Mutating a nanobody against a Kitasatospora HEPN domain protein

A lone tryptophan, set among aspartates on a helix, marks this site on the SAV-6107-like HEPN domain-containing protein from an unclassified Kitasatospora. The binder is a 115-residue nanobody, numbered sequentially along its chain. Nothing here is measured: the structures are predictions, and every binding outcome is inferred from them.

Target sequence: MGVDDESAGRLPVVAAGEQLRMTAQEARQRIAADLRRWGAPTLLQPSTDRLAEACAALALTGLHLGLPPDAVTFLHECRDWLDTAADLELAGADPDQPLKALHRVCGALRASTALLEGRR

Starting nanobody: QVQLQESGGGLVQAGGSLRLSCAASGSIESKYSMTWYRQAPGKQREWVATMKDNGIINYASSVEGRFTLSRDNAKNTVYLQMNSLKPEDTAVYYCNLRRNKVNYWGQGTQVTVSS

At the start, the binder's CDR2 lies along the helix. Its I56 meets target W81 and T84, K52 forms a salt bridge with target D87, and T50 and N58 rest on target L88. Framework residues Y37 and W47 cover target A91 and the following loop, while R98 in CDR3 touches target L90. Each design is compared with the parent, meaning the best design so far.

1. The S33->P, N54->S and I56->F mutations are predicted to compromise affinity severely. In the parent, binder S33 (CDR1) rests on target D87, N54 (CDR2) grazes D80 and T84, and I56 covers W81 and T84. The variant has no reliable docking arrangement. Proline may distort CDR1, but the three changes cannot be separated.

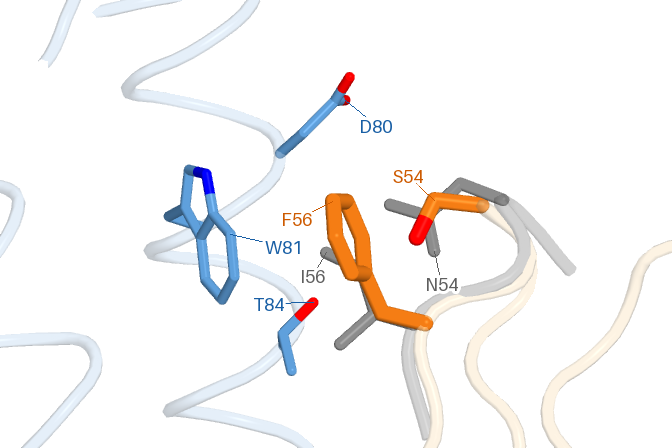
Binder I56->F and N54->S laid onto the parent's pose near target D80, W81 and T84, with old side chains gray, new ones orange and target residues blue. Only one of the repeated predictions is pictured each time, with dashes for its possible hydrogen bonds; a bond that most other predictions lack is treated as absent in the text.

2. If the binder undergoes S33->G and I56->F, its complex is expected to form less readily. Glycine gives up the contact with target D87, and the pose shifts, putting F56 against target E77 and D80 instead of W81 and T84. Binder R98 gains a salt bridge to D87, but K52 stops packing there and N58 leaves target L88. Trading nonpolar contact for a ring among carboxylates is probably unfavorable.

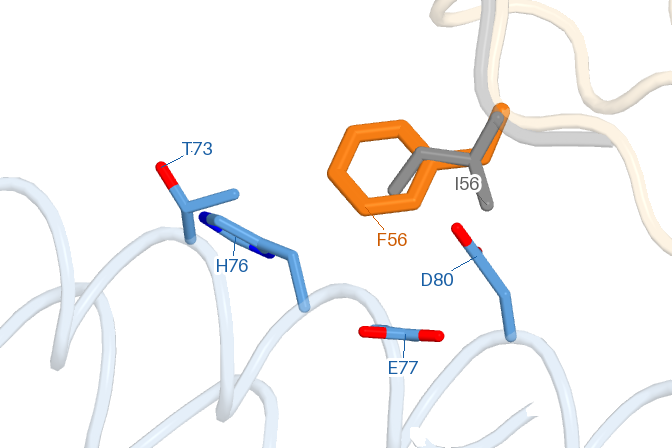
I56->F beside target H76, E77 and D80, with the old binder laid onto the new pose.

3. For S33->D, K52->P and I56->L, predicted binding goes down sharply, and no convincing complex emerges. Proline removes the binder lysine that paired with target D87, while aspartate puts a negative charge where S33 touched that same acid. Both seem likelier culprits than the mild change beside target W81, though none is tested alone.

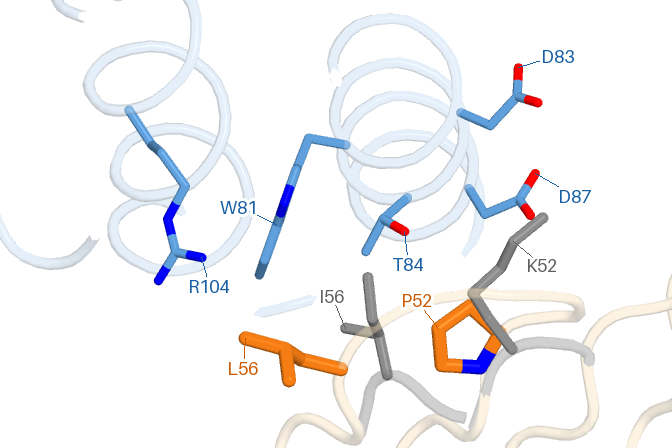
K52->P and I56->L laid onto the parent's pose near target W81, D83, T84 and D87.

4. The computed outcome for K31->N, against the parent, is a wash. Binder K31 in CDR1 sits near the like charge of target R79, whereas asparagine makes no lasting contact, and binder K52 also loses its packing on target T84. Any repulsion relieved is apparently small or offset. The parent stays.

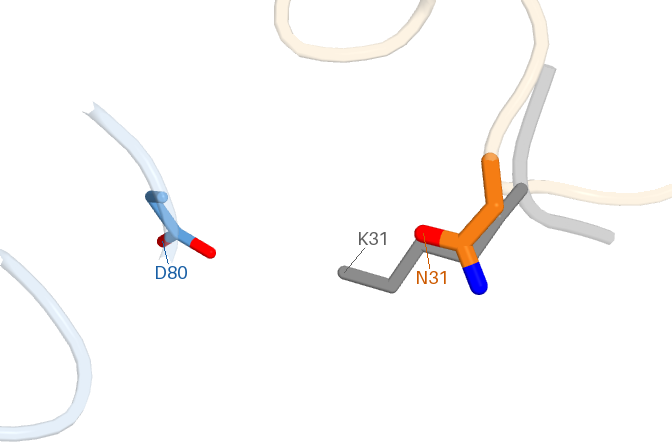
K31->N on the binder, with target D80.

5. The K31->R, N54->E and I56->V mutations compromise predicted affinity. Binder R31 reaches a salt bridge with target D83 but remains close to R79. E54 brings a negative charge up to target D80, and the shorter V56 loses W81 and only brushes T84. Repulsion and lost packing plausibly outweigh the new ion pair.

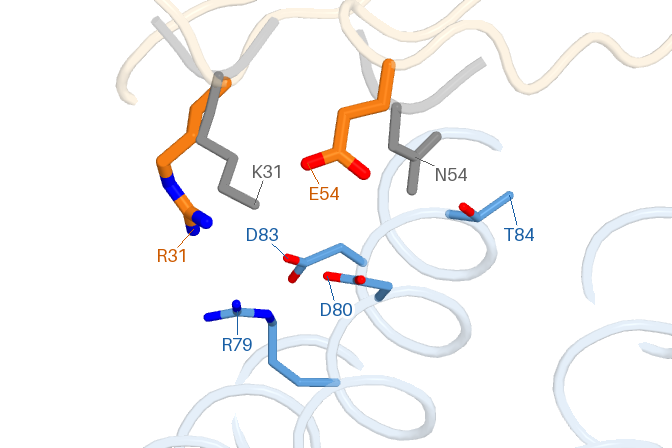
K31->R and N54->E with target R79, D80, D83 and T84.

6. With T35->E, T50->W and K52->G, the modelled complex forms far less readily. No dependable pose is found, so only the old contacts offer clues. Binder T35 (CDR1) skims target A91 and T50 sits on L88, a nonpolar patch that may tolerate neither a charge nor a large ring. Glycine also removes the lysine's salt bridge to target D87.

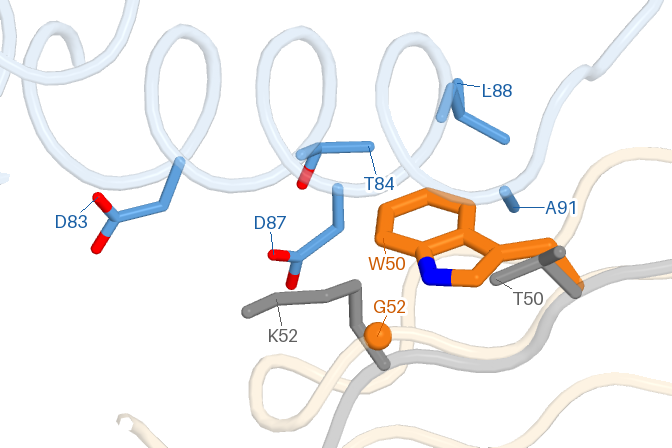
T50->W and K52->G laid onto the parent's pose near target T84, D87, L88 and A91.

7. With S33->H, I56->S and N58->W, predicted binding stays put. Binder H33 still touches target D87, and W58 spreads over T84, L88 and Q97, replacing the asparagine's hydrogen bond to Q97 with packing. Binder R98 also pairs with D87. However, S56 drops off the target and T50 loses L88, so gains and losses may cancel. The parent is retained.

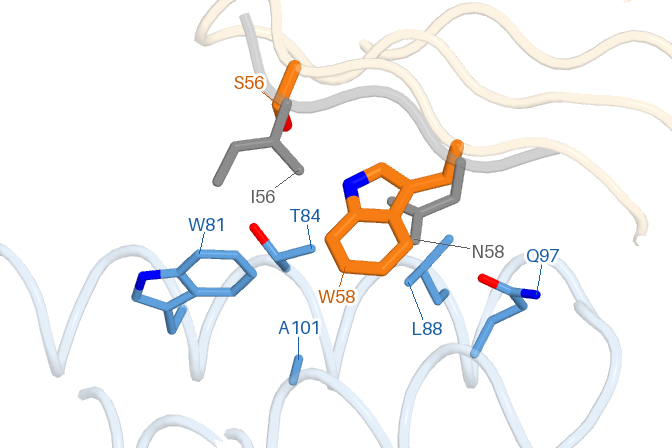
N58->W and I56->S with target W81, T84, L88 and Q97.

8. The predicted outcome for T50->I is a large loss. Binder T50 packs against target L88 in the parent, and with isoleucine no trustworthy pose remains. A greasier neighbor for a leucine sounds attractive, but this spot may lack room for it, or the threonine hydroxyl may support the binder's own structure. As a single mutation, this pins the effect on position 50.

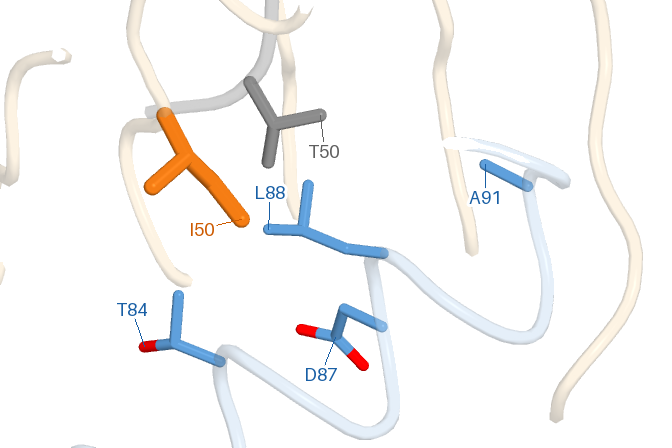
T50->I with target T84, D87, L88 and A91.

9. The N58->F mutation boosts predicted affinity. The binder gives up the asparagine's hydrogen bond to target Q97, and the ring lies across both L88 and T84. Burying the leucine and the threonine's methyl group is probably worth more than that polar contact, even though binder S33 loosens from target D87 and I56 from T84. This design becomes the parent.

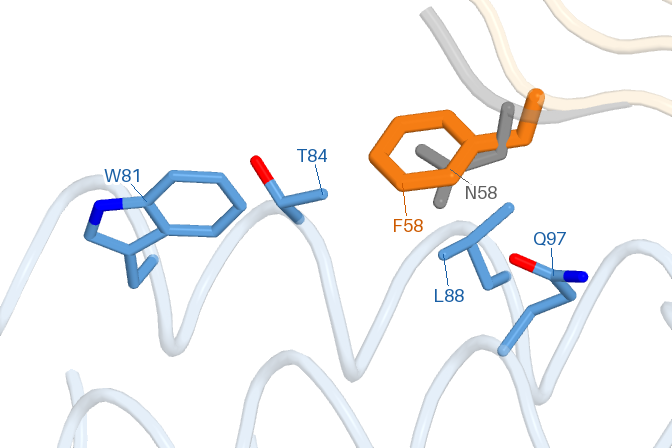
N58->F with target W81, T84, L88 and Q97.

10. If the binder undergoes S33->I, M34->L and D53->S, its complex is predicted to form more readily. I33 packs against target D87, which serine now only grazed. Binder K52 gains a hydrogen bond to target T84, while I56 loses W81. Positions 34 and 53 make no lasting contact before or after, although removing an aspartate could help near this acidic helix. The credit cannot be divided, and all three mutations carry forward.

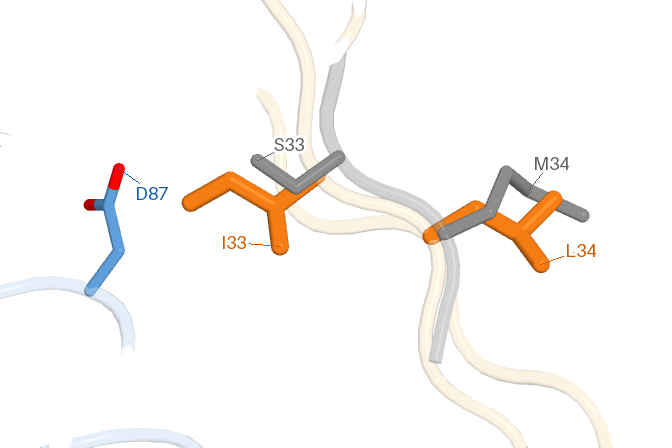
S33->I and M34->L on the binder, with target D87.

11. For K31->D, T35->L and Y59->N, computed binding goes down. Binder D31 loses the lysine's proximity to target R79, L35 packs more fully on A91, and N59 in CDR2 keeps the backbone hydrogen bond to Q97. These contacts do not explain the drop. Added negative charge, or lost support within the nanobody, might.

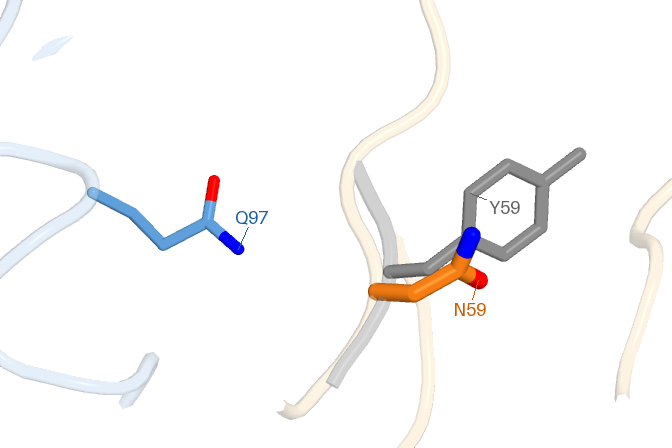
Y59->N on the binder, with target Q97.

12. The expected outcome for I33->L, relative to the parent, is a loss. Leucine still touches target D87, but the pose moves. Binder K31 now pairs with target D80 and I56 regains W81, while K52 loses its salt bridge to D87 and Y37 its hydrogen bond to the A91 backbone. The side chains are isomers, so shape is the likely cause: isoleucine seems to fit better with those polar anchors in place.

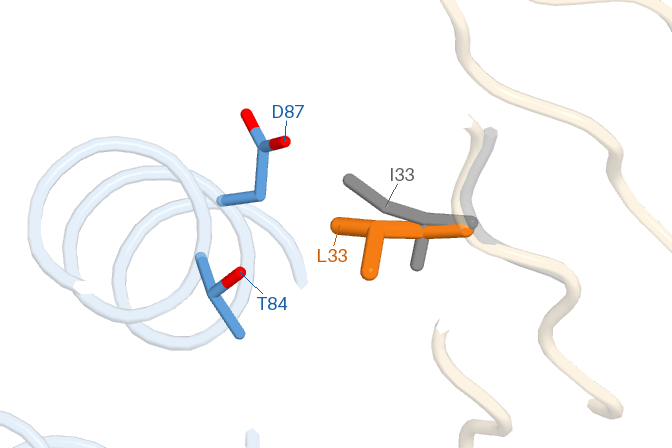
I33->L beside target T84 and D87, with the old binder laid onto the new pose.

13. The K31->R, I33->T and F58->G mutations are predicted to compromise affinity. Binder R31 only brushes target D83, and T33 keeps packing on D87 while adding a hydrogen bond to it. G58, with no side chain, uncovers target T84 and L88 and scarcely reaches Q97. Losing the ring is the likeliest cause, given what it gained by itself in design 9.

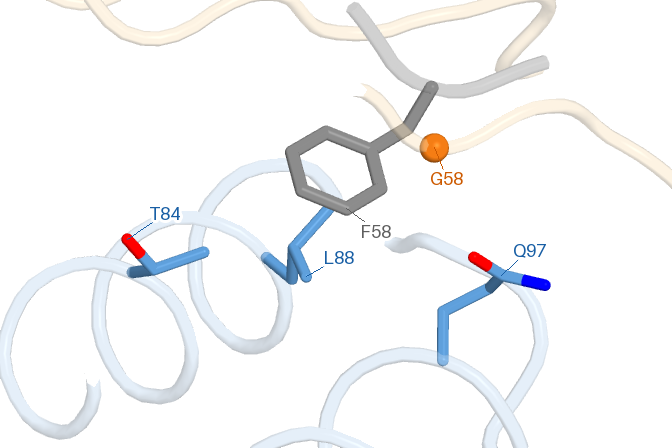
F58->G with target T84, L88 and Q97.

14. With I56->M and N103->F, the modelled complex forms more readily. Binder I56 has no lasting contact in this parent, whereas the longer, flexible methionine reaches target W81, a good partner for a sulfur-containing chain. F103 in CDR3 newly grazes target L90. Binder R98 also gains a salt bridge and a hydrogen bond to the backbone at target D87, and K31 moves away from target R79. Either mutation could be responsible, and both enter the new parent.

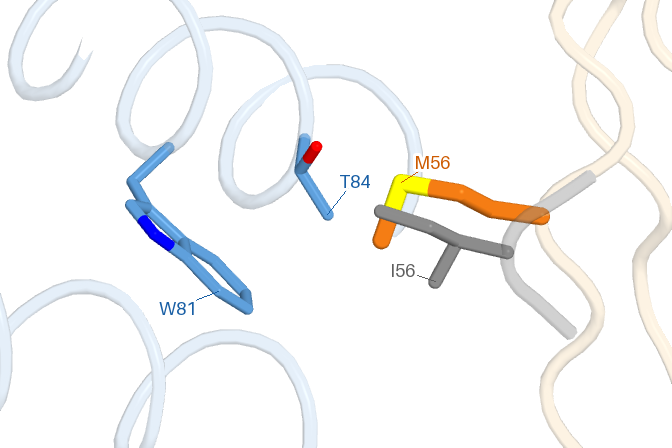
I56->M with target W81 and T84.

15. For F58->V and R98->K, predicted binding goes down. Binder K98 keeps the charge and the packing on target L90 but loses the arginine's bonds to D87, perhaps because lysine has less reach and no guanidinium group. V58 touches target L88 and Q97 but not T84. Binder M56 slides from target W81 to T84, and W47 and Y59 lose Q97, so the damage looks spread across the interface.

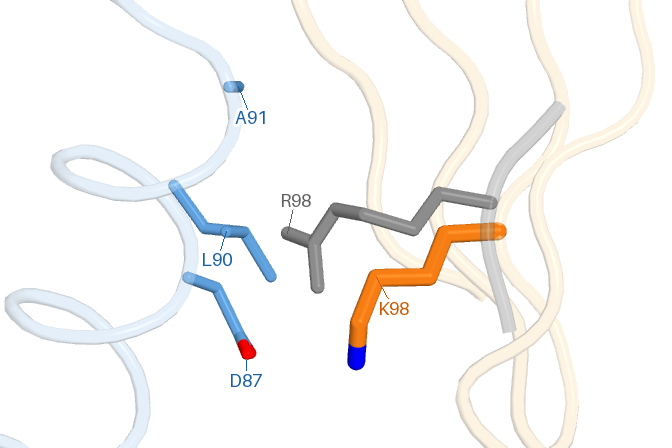
R98->K with target D87, L90 and A91.

16. The computed outcome for T35->P, M56->P and R98->K is a heavy loss against the parent, with no credible pose. The mutations replace binder residues that graze target A91, cover W81 and grip D87, respectively. Proline also restricts the backbone and removes its amide hydrogen, so the binder's own shape may suffer.

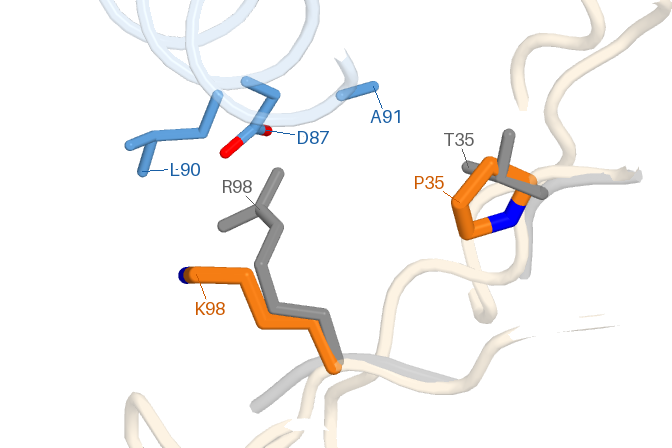
R98->K and T35->P laid onto the parent's pose near target D87, L90 and A91.

The best overall is design 14, carrying S33->I, M34->L, D53->S, I56->M, N58->F and N103->F. It is predicted to bind far better than the start, with a confidently modelled interface.

Final nanobody: QVQLQESGGGLVQAGGSLRLSCAASGSIESKYILTWYRQAPGKQREWVATMKSNGMIFYASSVEGRFTLSRDNAKNTVYLQMNSLKPEDTAVYYCNLRRNKVFYWGQGTQVTVSS

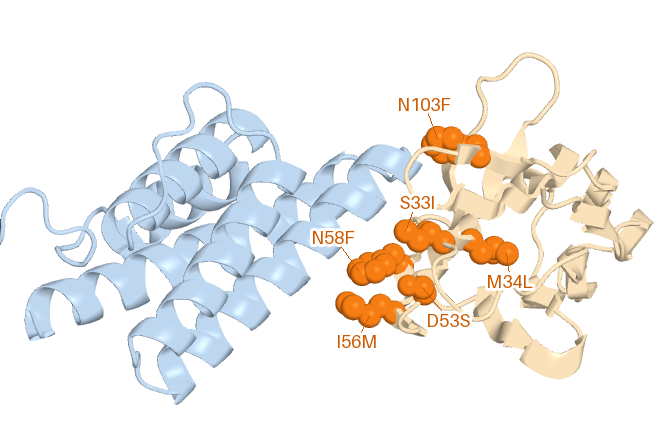
The final complex, with the target pale blue, the binder pale orange and the side chains that differ from the start as orange spheres.

So what does this target want? The predictions favor positive charge around target D87, supplied by binder K52 and R98, with isoleucine packing beside it from position 33. They favor phenylalanine at binder 58 over target T84 and L88, and a small threonine at 50. Methionine at binder 56 reaches target W81, though its benefit is not separated from that of F103. Binder Y37, W47 and the backbone of Y59 hold the target's stretch from A91 to Q97. These framework residues are never mutated, so their value rests on contacts alone.

The predictions argue most directly against isoleucine at binder 50 and leucine at 33. From combined mutations, they also discourage new acids facing the helix, prolines at the interface, small residues at 58 and replacing K52 or R98. An added salt bridge or hydrogen bond is no guarantee of better predicted binding when packing or an existing anchor is lost along the way.